The target is a bacterial response regulatory domain-containing protein.

Target sequence: MPRVLIVDDNLMNLELVSFLLEADGIEVVSVPDAHSALRDIRSFQPELILMDIQLPDIDGLTLTRQLKADPSTRHMAVVAFTAYAMKGDEARMLEAGCDGYIAKPIEIGSFTKTIRNHLAKNRSHT

Starting binder sequence: MTKEEKKERKKALKTIYKSDPEYFLAIIRDLKENNPDMFEELAEILLEVVEESDEGDLEAYEIISN

Co-folded model of the target and the binder:
Amino acid sequence: MPRVLIVDDNLMNLELVSFLLEADGIEVVSVPDAHSALRDIRSFQPELILMDIQLPDIDGLTLTRQLKADPSTRHMAVVAFTAYAMKGDEARMLEAGCDGYIAKPIEIGSFTKTIRNHLAKNRSHT
Amino acid sequence: MTKEEKKERKKALKTIYKSDPEYFLAIIRDLKENNPDMFEELAEILLEVVEESDEGDLEAYEIISN
């Protein structure tokens, strides 16, 4: 069963992501901030992290850089979850090590497929 | 589905419906069209959410019941 962790301080986003992915047979842990994420990443060992860039405590790109620098977590896919995908934002996400991004608001018909595609890409190493 | 799973899914659906009823309608339409087995499994929970949260929401009730 794939394991996904979402970091987002918006309760509706947490509940929506959990509902959609669990309905497709994906195990989900949801956390509201970066400090909770760091704790639960170790115990849950997600394959993919859906990372809200605009977190209240630590910038999500800063957290992404930390995860990619650490040998114990760098294998985890990090997909940025953002309200804006402006021209400069994509470059910042790539430089931080993000494996992709998903724009808010969530599009119901495509969200789960997008997550599945990232999971499959992460599992198939070149 | 376990009692705990049913409770968690109902809680999530209530939160979604309260926050954005149009999102809730999009979810139930997508399930009905693209995952009818899951839709049938959740039908009772979906009706409970609609009935407990918004009396007279005929659009949601009609989608679930038809």

All structures and binding outcomes described here were computed by a predictive model, and none was measured.

## Variant 1: positions 12 and 30

The starting binder, the first template, had no reliably modelled position on the target, so its residues had no known partners. Mutating its alanine 12 and aspartate 30 to serine lowered predicted affinity. The variant could not be placed either, which left no contacts to explain the drop.

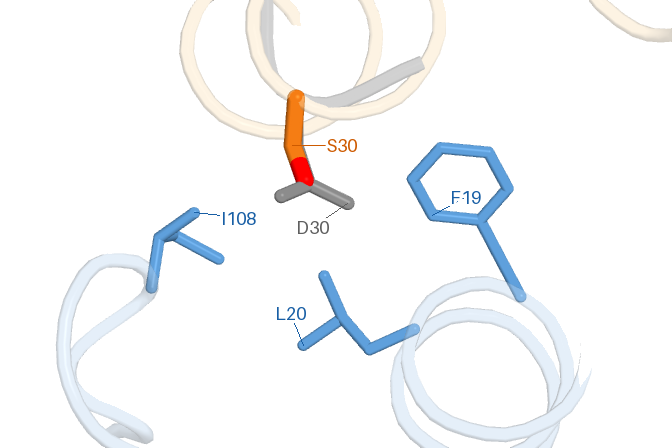
Aspartate 30 to serine near target Phe19, Leu20 and Ile108, with the old binder overlaid on the new pose (old side chain gray, new orange, target blue). These views use one predicted model apiece and draw its polar contacts as dashes; the text counts only contacts that most of the models share.

## Variant 2: positions 9, 13 and 38

In the same unplaced template, arginine 9 and leucine 13 were mutated to glutamine, and methionine 38 to glutamate. Computed binding went down, again without a trustworthy pose. Losing two hydrophobic side chains may have hurt, but that was only a guess.

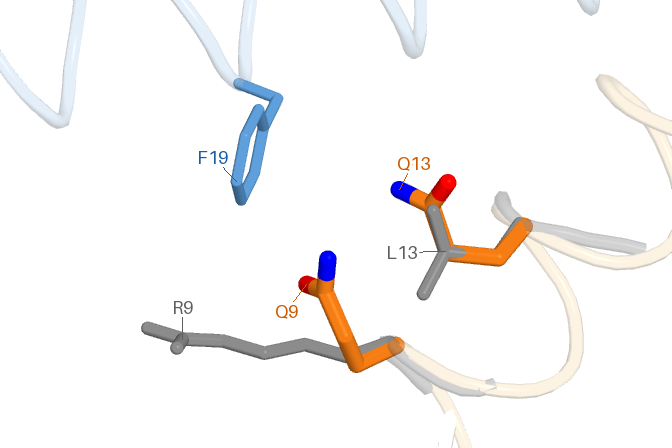
Arginine 9 and leucine 13 to glutamine near target Phe19, with the old binder overlaid on the new pose.

## Variant 3: positions 8 and 23

Glutamate 8 to arginine, in the binder's first helix, was paired with tyrosine 23 to valine in its second. Neither original residue had an established contact. Predicted affinity was far higher, and this variant became the template.

The binder now had a well-defined pose. Arg8 formed a salt bridge with target Glu22, which a glutamate would tend to repel, while the compact Val23 nestled against target Met12 and Leu16. Either the charge reversal or the smaller side chain could have driven the gain.

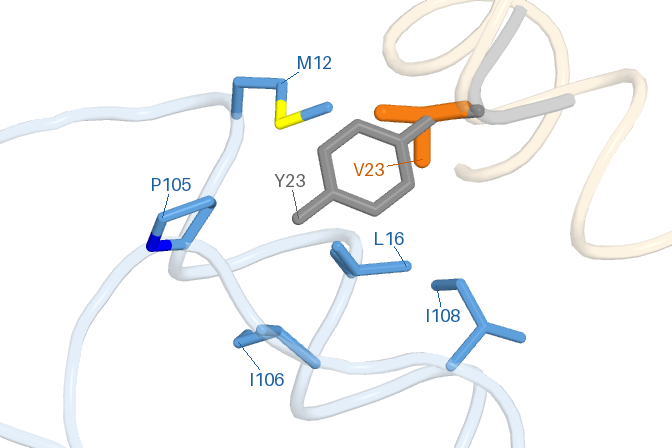
Tyrosine 23 to valine beside target Met12, Leu16 and Ile108.

## Variant 4: positions 13, 15 and 27

The mutations were leucine 13 to arginine, threonine 15 to phenylalanine and isoleucine 27 to serine. On the target, Leu13 had touched Phe19, Thr15 had met Leu11 and Glu15, and Ile27 had spanned Leu16, Phe19 and Ile108.

The set was predicted to destabilize the complex severely, and the pose became uncertain. Putting charged and polar groups against a hydrophobic patch was a likely cause, although the bulky Phe15 could have contributed.

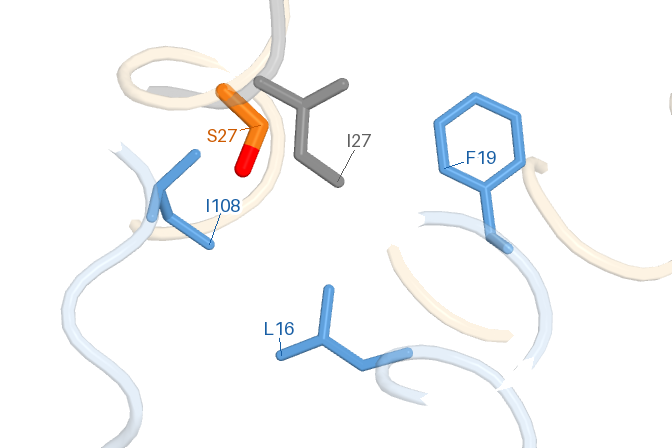
Isoleucine 27 to serine near target Leu16, Phe19 and Ile108, with the variant overlaid on the template's pose.

## Variant 5: position 9

Arginine 9, which only grazed target Glu22 and Ala23, was mutated to histidine. Computed binding went up, and His9 was carried into the new template.

The histidine lay against target Phe19, and the neighboring binder Arg8 added packing to its salt bridge with Glu22. A short, flat ring probably suited the aromatic surface better than a long, flexible, charged chain.

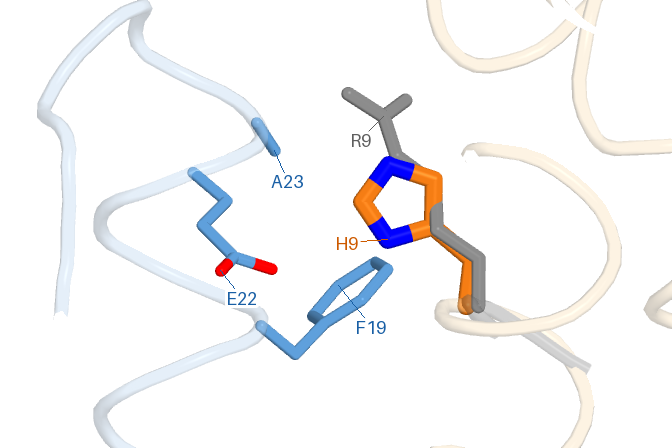
Arginine 9 to histidine beside target Phe19, Glu22 and Ala23.

## Variant 6: positions 13, 16 and 31

This variant combined leucine 13 to lysine, isoleucine 16 to leucine and leucine 31 to phenylalanine. Leu13 had rested on target Phe19, Leu31 had brushed the same ring, and Ile16 had covered target Met12, Glu15 and Leu16.

Predicted affinity was much lower, with no dependable pose. A charge in place of the hydrophobic Leu13 was again a suspect, as was the altered branching at position 16.

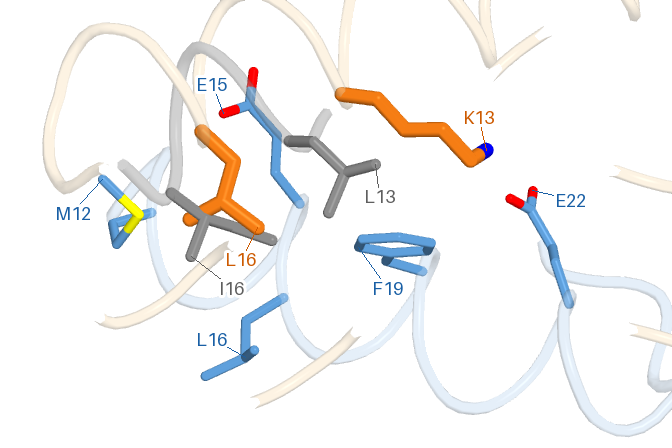
Isoleucine 16 to leucine and leucine 13 to lysine near target Met12, Glu15, Leu16 and Phe19.

## Variant 7: position 27

Isoleucine 27, seated among target Leu16, Phe19 and Ile108, was mutated to phenylalanine. Computed binding fell sharply.

The ring kept Leu16 and Phe19 but traded Ile108 for Leu20. Elsewhere, binder Arg8 lost both its salt bridge and its packing with target Glu22, and binder Val23 came away from Leu16. The larger side chain seemed to shift the whole binder, suggesting that shape mattered here as well as hydrophobicity.

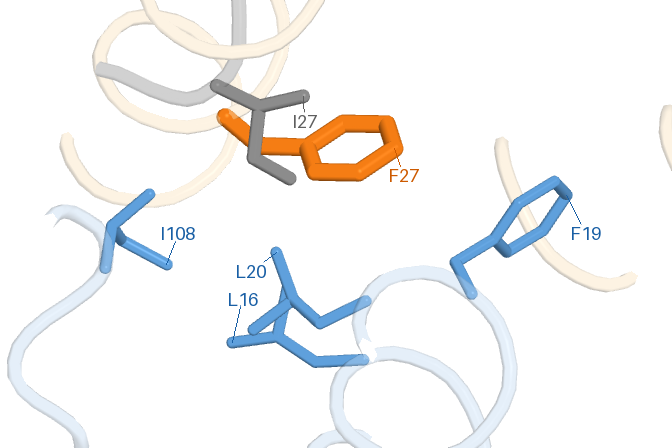
Isoleucine 27 to phenylalanine among target Leu16, Phe19, Leu20 and Ile108.

## Variant 8: positions 16 and 42

Isoleucine 16 to valine came with leucine 42 to asparagine, in the binder's third helix. Ile16 had contacted target Met12, Glu15 and Leu16, and Leu42 had leaned on Phe19. The pair was predicted to destabilize the complex greatly.

Val16 reached only Leu16, and binder Arg8 stopped packing against target Glu22. Asn42 still met Phe19, but a polar amide is a poor substitute for leucine beside an aromatic ring. This variant alone could not apportion the loss.

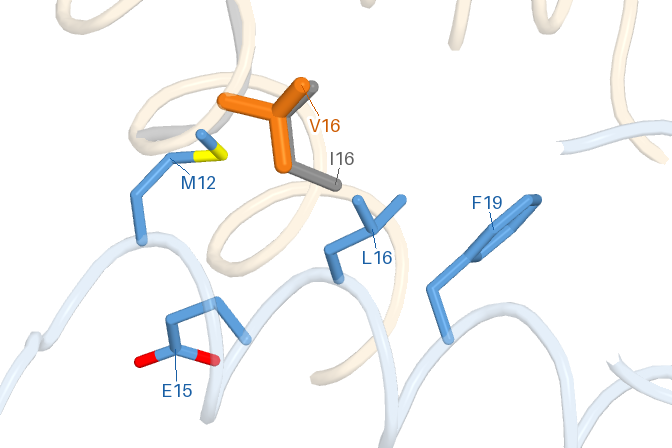
Isoleucine 16 to valine near target Met12, Glu15, Leu16 and Phe19.

## Variant 9: position 30

Aspartate 30, in the second helix, lay against target Ile108 and was mutated to tryptophan. Predicted affinity stayed about the same, so the template was kept.

Trp30 spread over target Leu20, Ala23, Ile108 and Thr112. Binder Leu31 and Met38 settled onto Phe19, and binder Asn35 hydrogen-bonded to the backbone of Ala23, while Arg8 lost its packing on Glu22. The contacts did not explain why a broader interface brought no benefit.

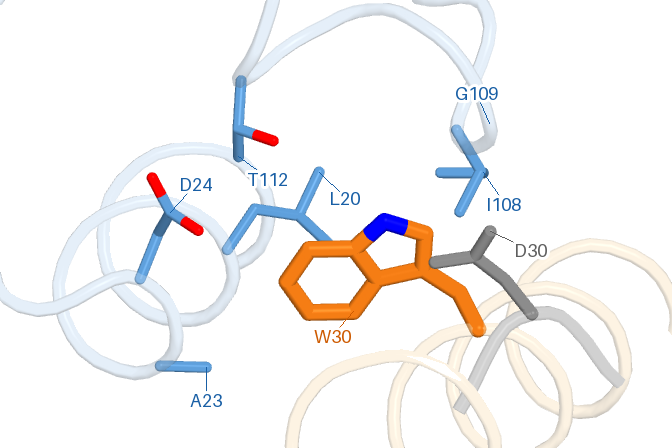
Aspartate 30 to tryptophan near target Leu20, Ala23, Ile108 and Thr112.

## Variant 10: positions 15 and 20

Threonine 15, next to target Leu11 and Glu15, was mutated to valine. Aspartate 20, a loop residue that skimmed target Met12, went to asparagine. Computed binding was essentially unchanged, and neither mutation was adopted here.

Both new residues kept the old contacts. Each closely matched its predecessor in shape, so the hydroxyl and the charge were apparently dispensable.

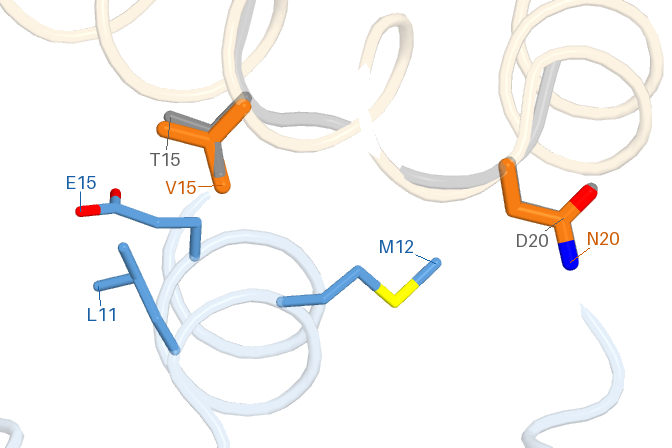
Threonine 15 to valine and aspartate 20 to asparagine near target Leu11, Met12 and Glu15.

## Variant 11: positions 13, 16 and 26

Here the binder took leucine 13 to methionine, isoleucine 16 to leucine and alanine 26 to glycine. Leu13 had touched target Phe19, Ile16 the stretch of Met12, Glu15 and Leu16, and Ala26 had faced Ile108. Predicted affinity dropped steeply, and the model could no longer place the binder with confidence.

No charge had been added this time. Reshaped packing at positions 13 and 16 may have been enough, or glycine may have loosened the second helix.

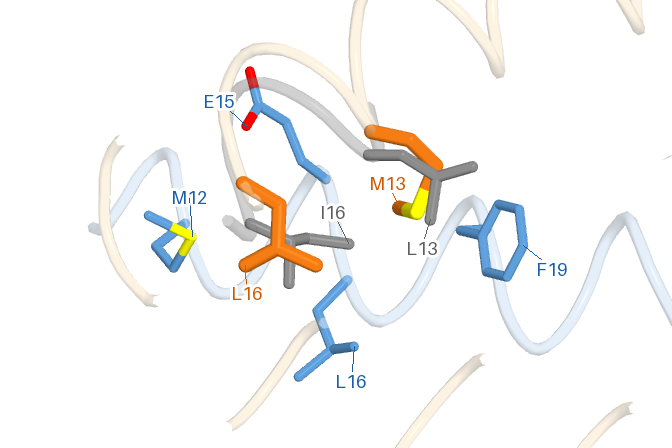
Isoleucine 16 to leucine and leucine 13 to methionine near target Met12, Glu15, Leu16 and Phe19.

## Variant 12: positions 26 and 31

Alanine 26 to serine changed a contact with target Ile108, and leucine 31 to phenylalanine changed a glancing one with Phe19. The predicted stability of the complex hardly moved, and the template stood.

Ser26 stayed on Ile108, while Phe31 extended across Phe19, Leu20 and Ala23. Since the ring was tolerated, the loss in variant 6 more likely arose at position 13 or 16.

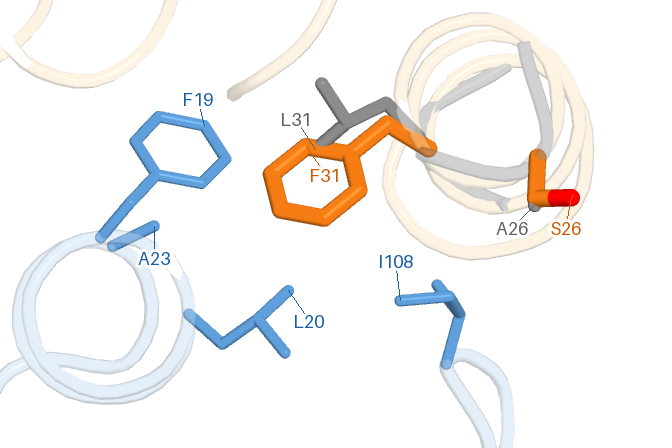
Leucine 31 to phenylalanine and alanine 26 to serine near target Phe19, Leu20, Ala23 and Ile108.

## Variant 13: positions 12, 15 and 16

Along the first helix, alanine 12 went to asparagine, and threonine 15 and isoleucine 16 both went to valine. All three had touched target Glu15, with Thr15 also reaching Leu11, and Ile16 reaching Met12 and Leu16. Predicted affinity was higher, and all three mutations entered the template.

Asn12 hydrogen-bonded to target Glu15 and packed against both it and Phe19. Val15 kept its partners, while Val16 and binder Val23 lost touch with Met12. The new hydrogen bond was a plausible source of the gain, though it was not tested alone. Val16 was acceptable in this setting, which cast more suspicion on Asn42 in variant 8.

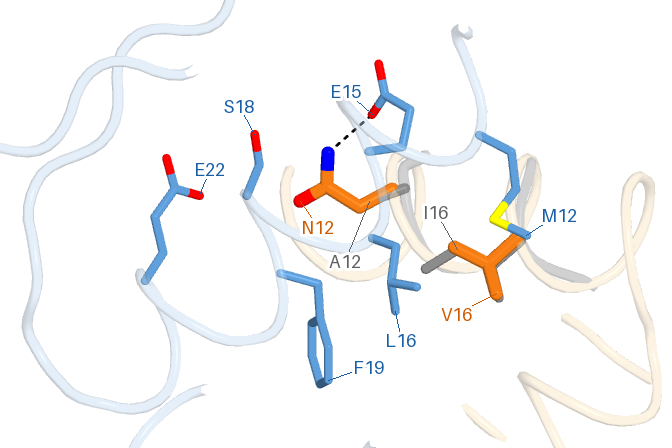
Isoleucine 16 to valine and alanine 12 to asparagine near target Met12, Glu15, Leu16 and Phe19.

## Variant 14: positions 8 and 13

Arginine 8, the salt-bridge partner of target Glu22, was mutated to isoleucine, and leucine 13, on target Phe19, to valine. Computed binding went down a long way, leaving no credible pose.

Isoleucine cannot pair with a carboxylate, and the shorter valine may have fallen short of Phe19. Both also favor helices less than the residues they replaced.

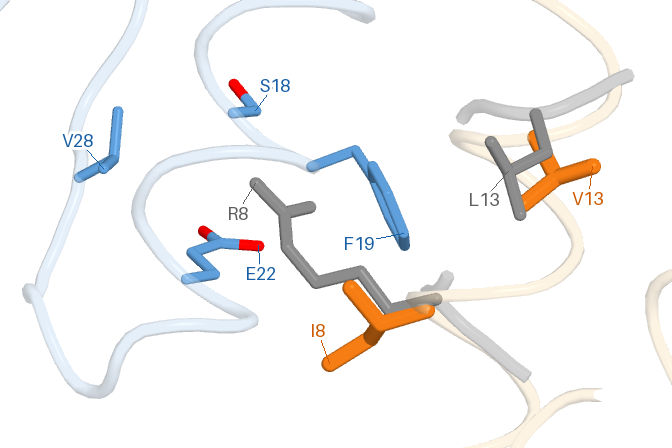
Arginine 8 to isoleucine and leucine 13 to valine near target Phe19 and Glu22, with the variant overlaid on the template's pose.

## Variant 15: positions 8, 9 and 27

This set comprised arginine 8 to leucine, histidine 9 to tryptophan and isoleucine 27 to valine. Arg8 had paired with target Glu22, His9 by now touched Phe19, Glu22 and Ala23, and Ile27 bridged Leu16, Phe19 and Ile108.

The changes were predicted to destabilize the complex strongly, and the binder's position became unclear. Removing the salt bridge was the thread shared with variant 14, but crowding by Trp9 or a gap at Val27 could also have been responsible.

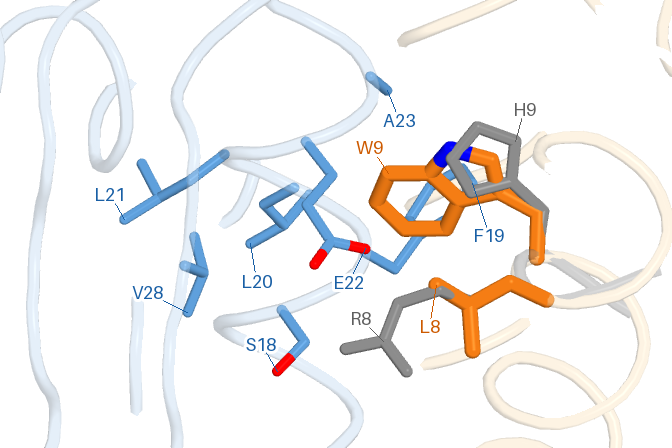
Histidine 9 to tryptophan and arginine 8 to leucine near target Phe19, Glu22 and Ala23, with the variant overlaid on the template's pose.

## Variant 16: positions 5 and 31

Glutamate 5, which had no stable partner on the target, was mutated to leucine, and leucine 31, just within reach of target Phe19, to tyrosine. Predicted affinity was about level, so neither was kept.

Leu5 found no lasting contact, and Tyr31 packed against Phe19. Binder Val23 regained target Met12, but Val16 lost Glu15 and Met38 lost Ala23, so gains and losses may have cancelled.

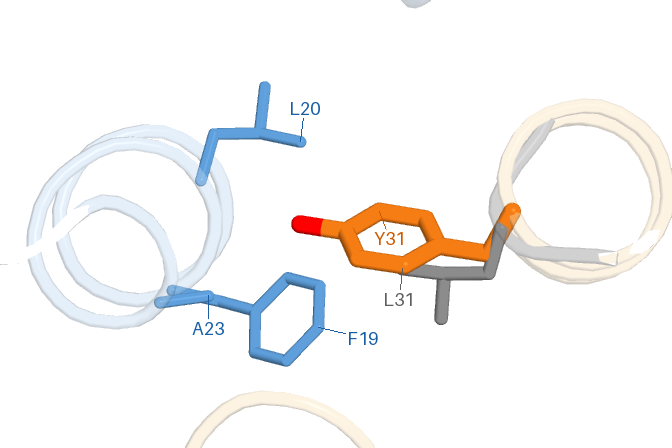
Leucine 31 to tyrosine near target Phe19, Leu20 and Ala23.

## What the target wants

The best design was variant 13, carrying Arg8, His9, Asn12, Val15, Val16 and Val23. Its interface was confidently modelled, and its predicted affinity was far higher than that of the starting binder.

Final binder sequence: MTKEEKKRHKKNLKVVYKSDPEVFLAIIRDLKENNPDMFEELAEILLEVVEESDEGDLEAYEIISN

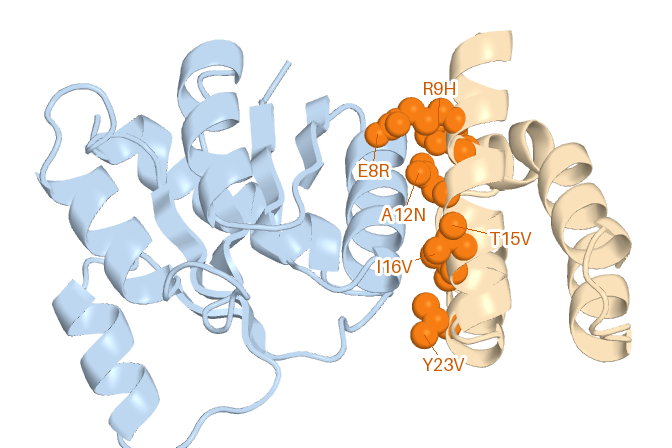
The final complex, with the target pale blue, the binder pale orange and side chains that differ from the start as orange spheres.

The predictions favored a close hydrophobic fit around target Leu16, Phe19 and Ile108. Binder Ile27 touched all three, Leu13 and Leu42 supported it on Phe19, and Val16 and Val23 covered Leu16. Around this center, they favored partners for the target's glutamates, with Arg8 pairing with Glu22 and Asn12 hydrogen-bonding to Glu15, plus a compact histidine at position 9 against Phe19.

The clearest thing to avoid was phenylalanine at position 27. Computed binding also fell whenever Leu13 or Arg8 was replaced, leucine was put at position 16, or position 27 or 42 was made polar, although those mutations always came with others. Positions 30 and 31 accepted large aromatic side chains, but the extra contact brought no predicted gain.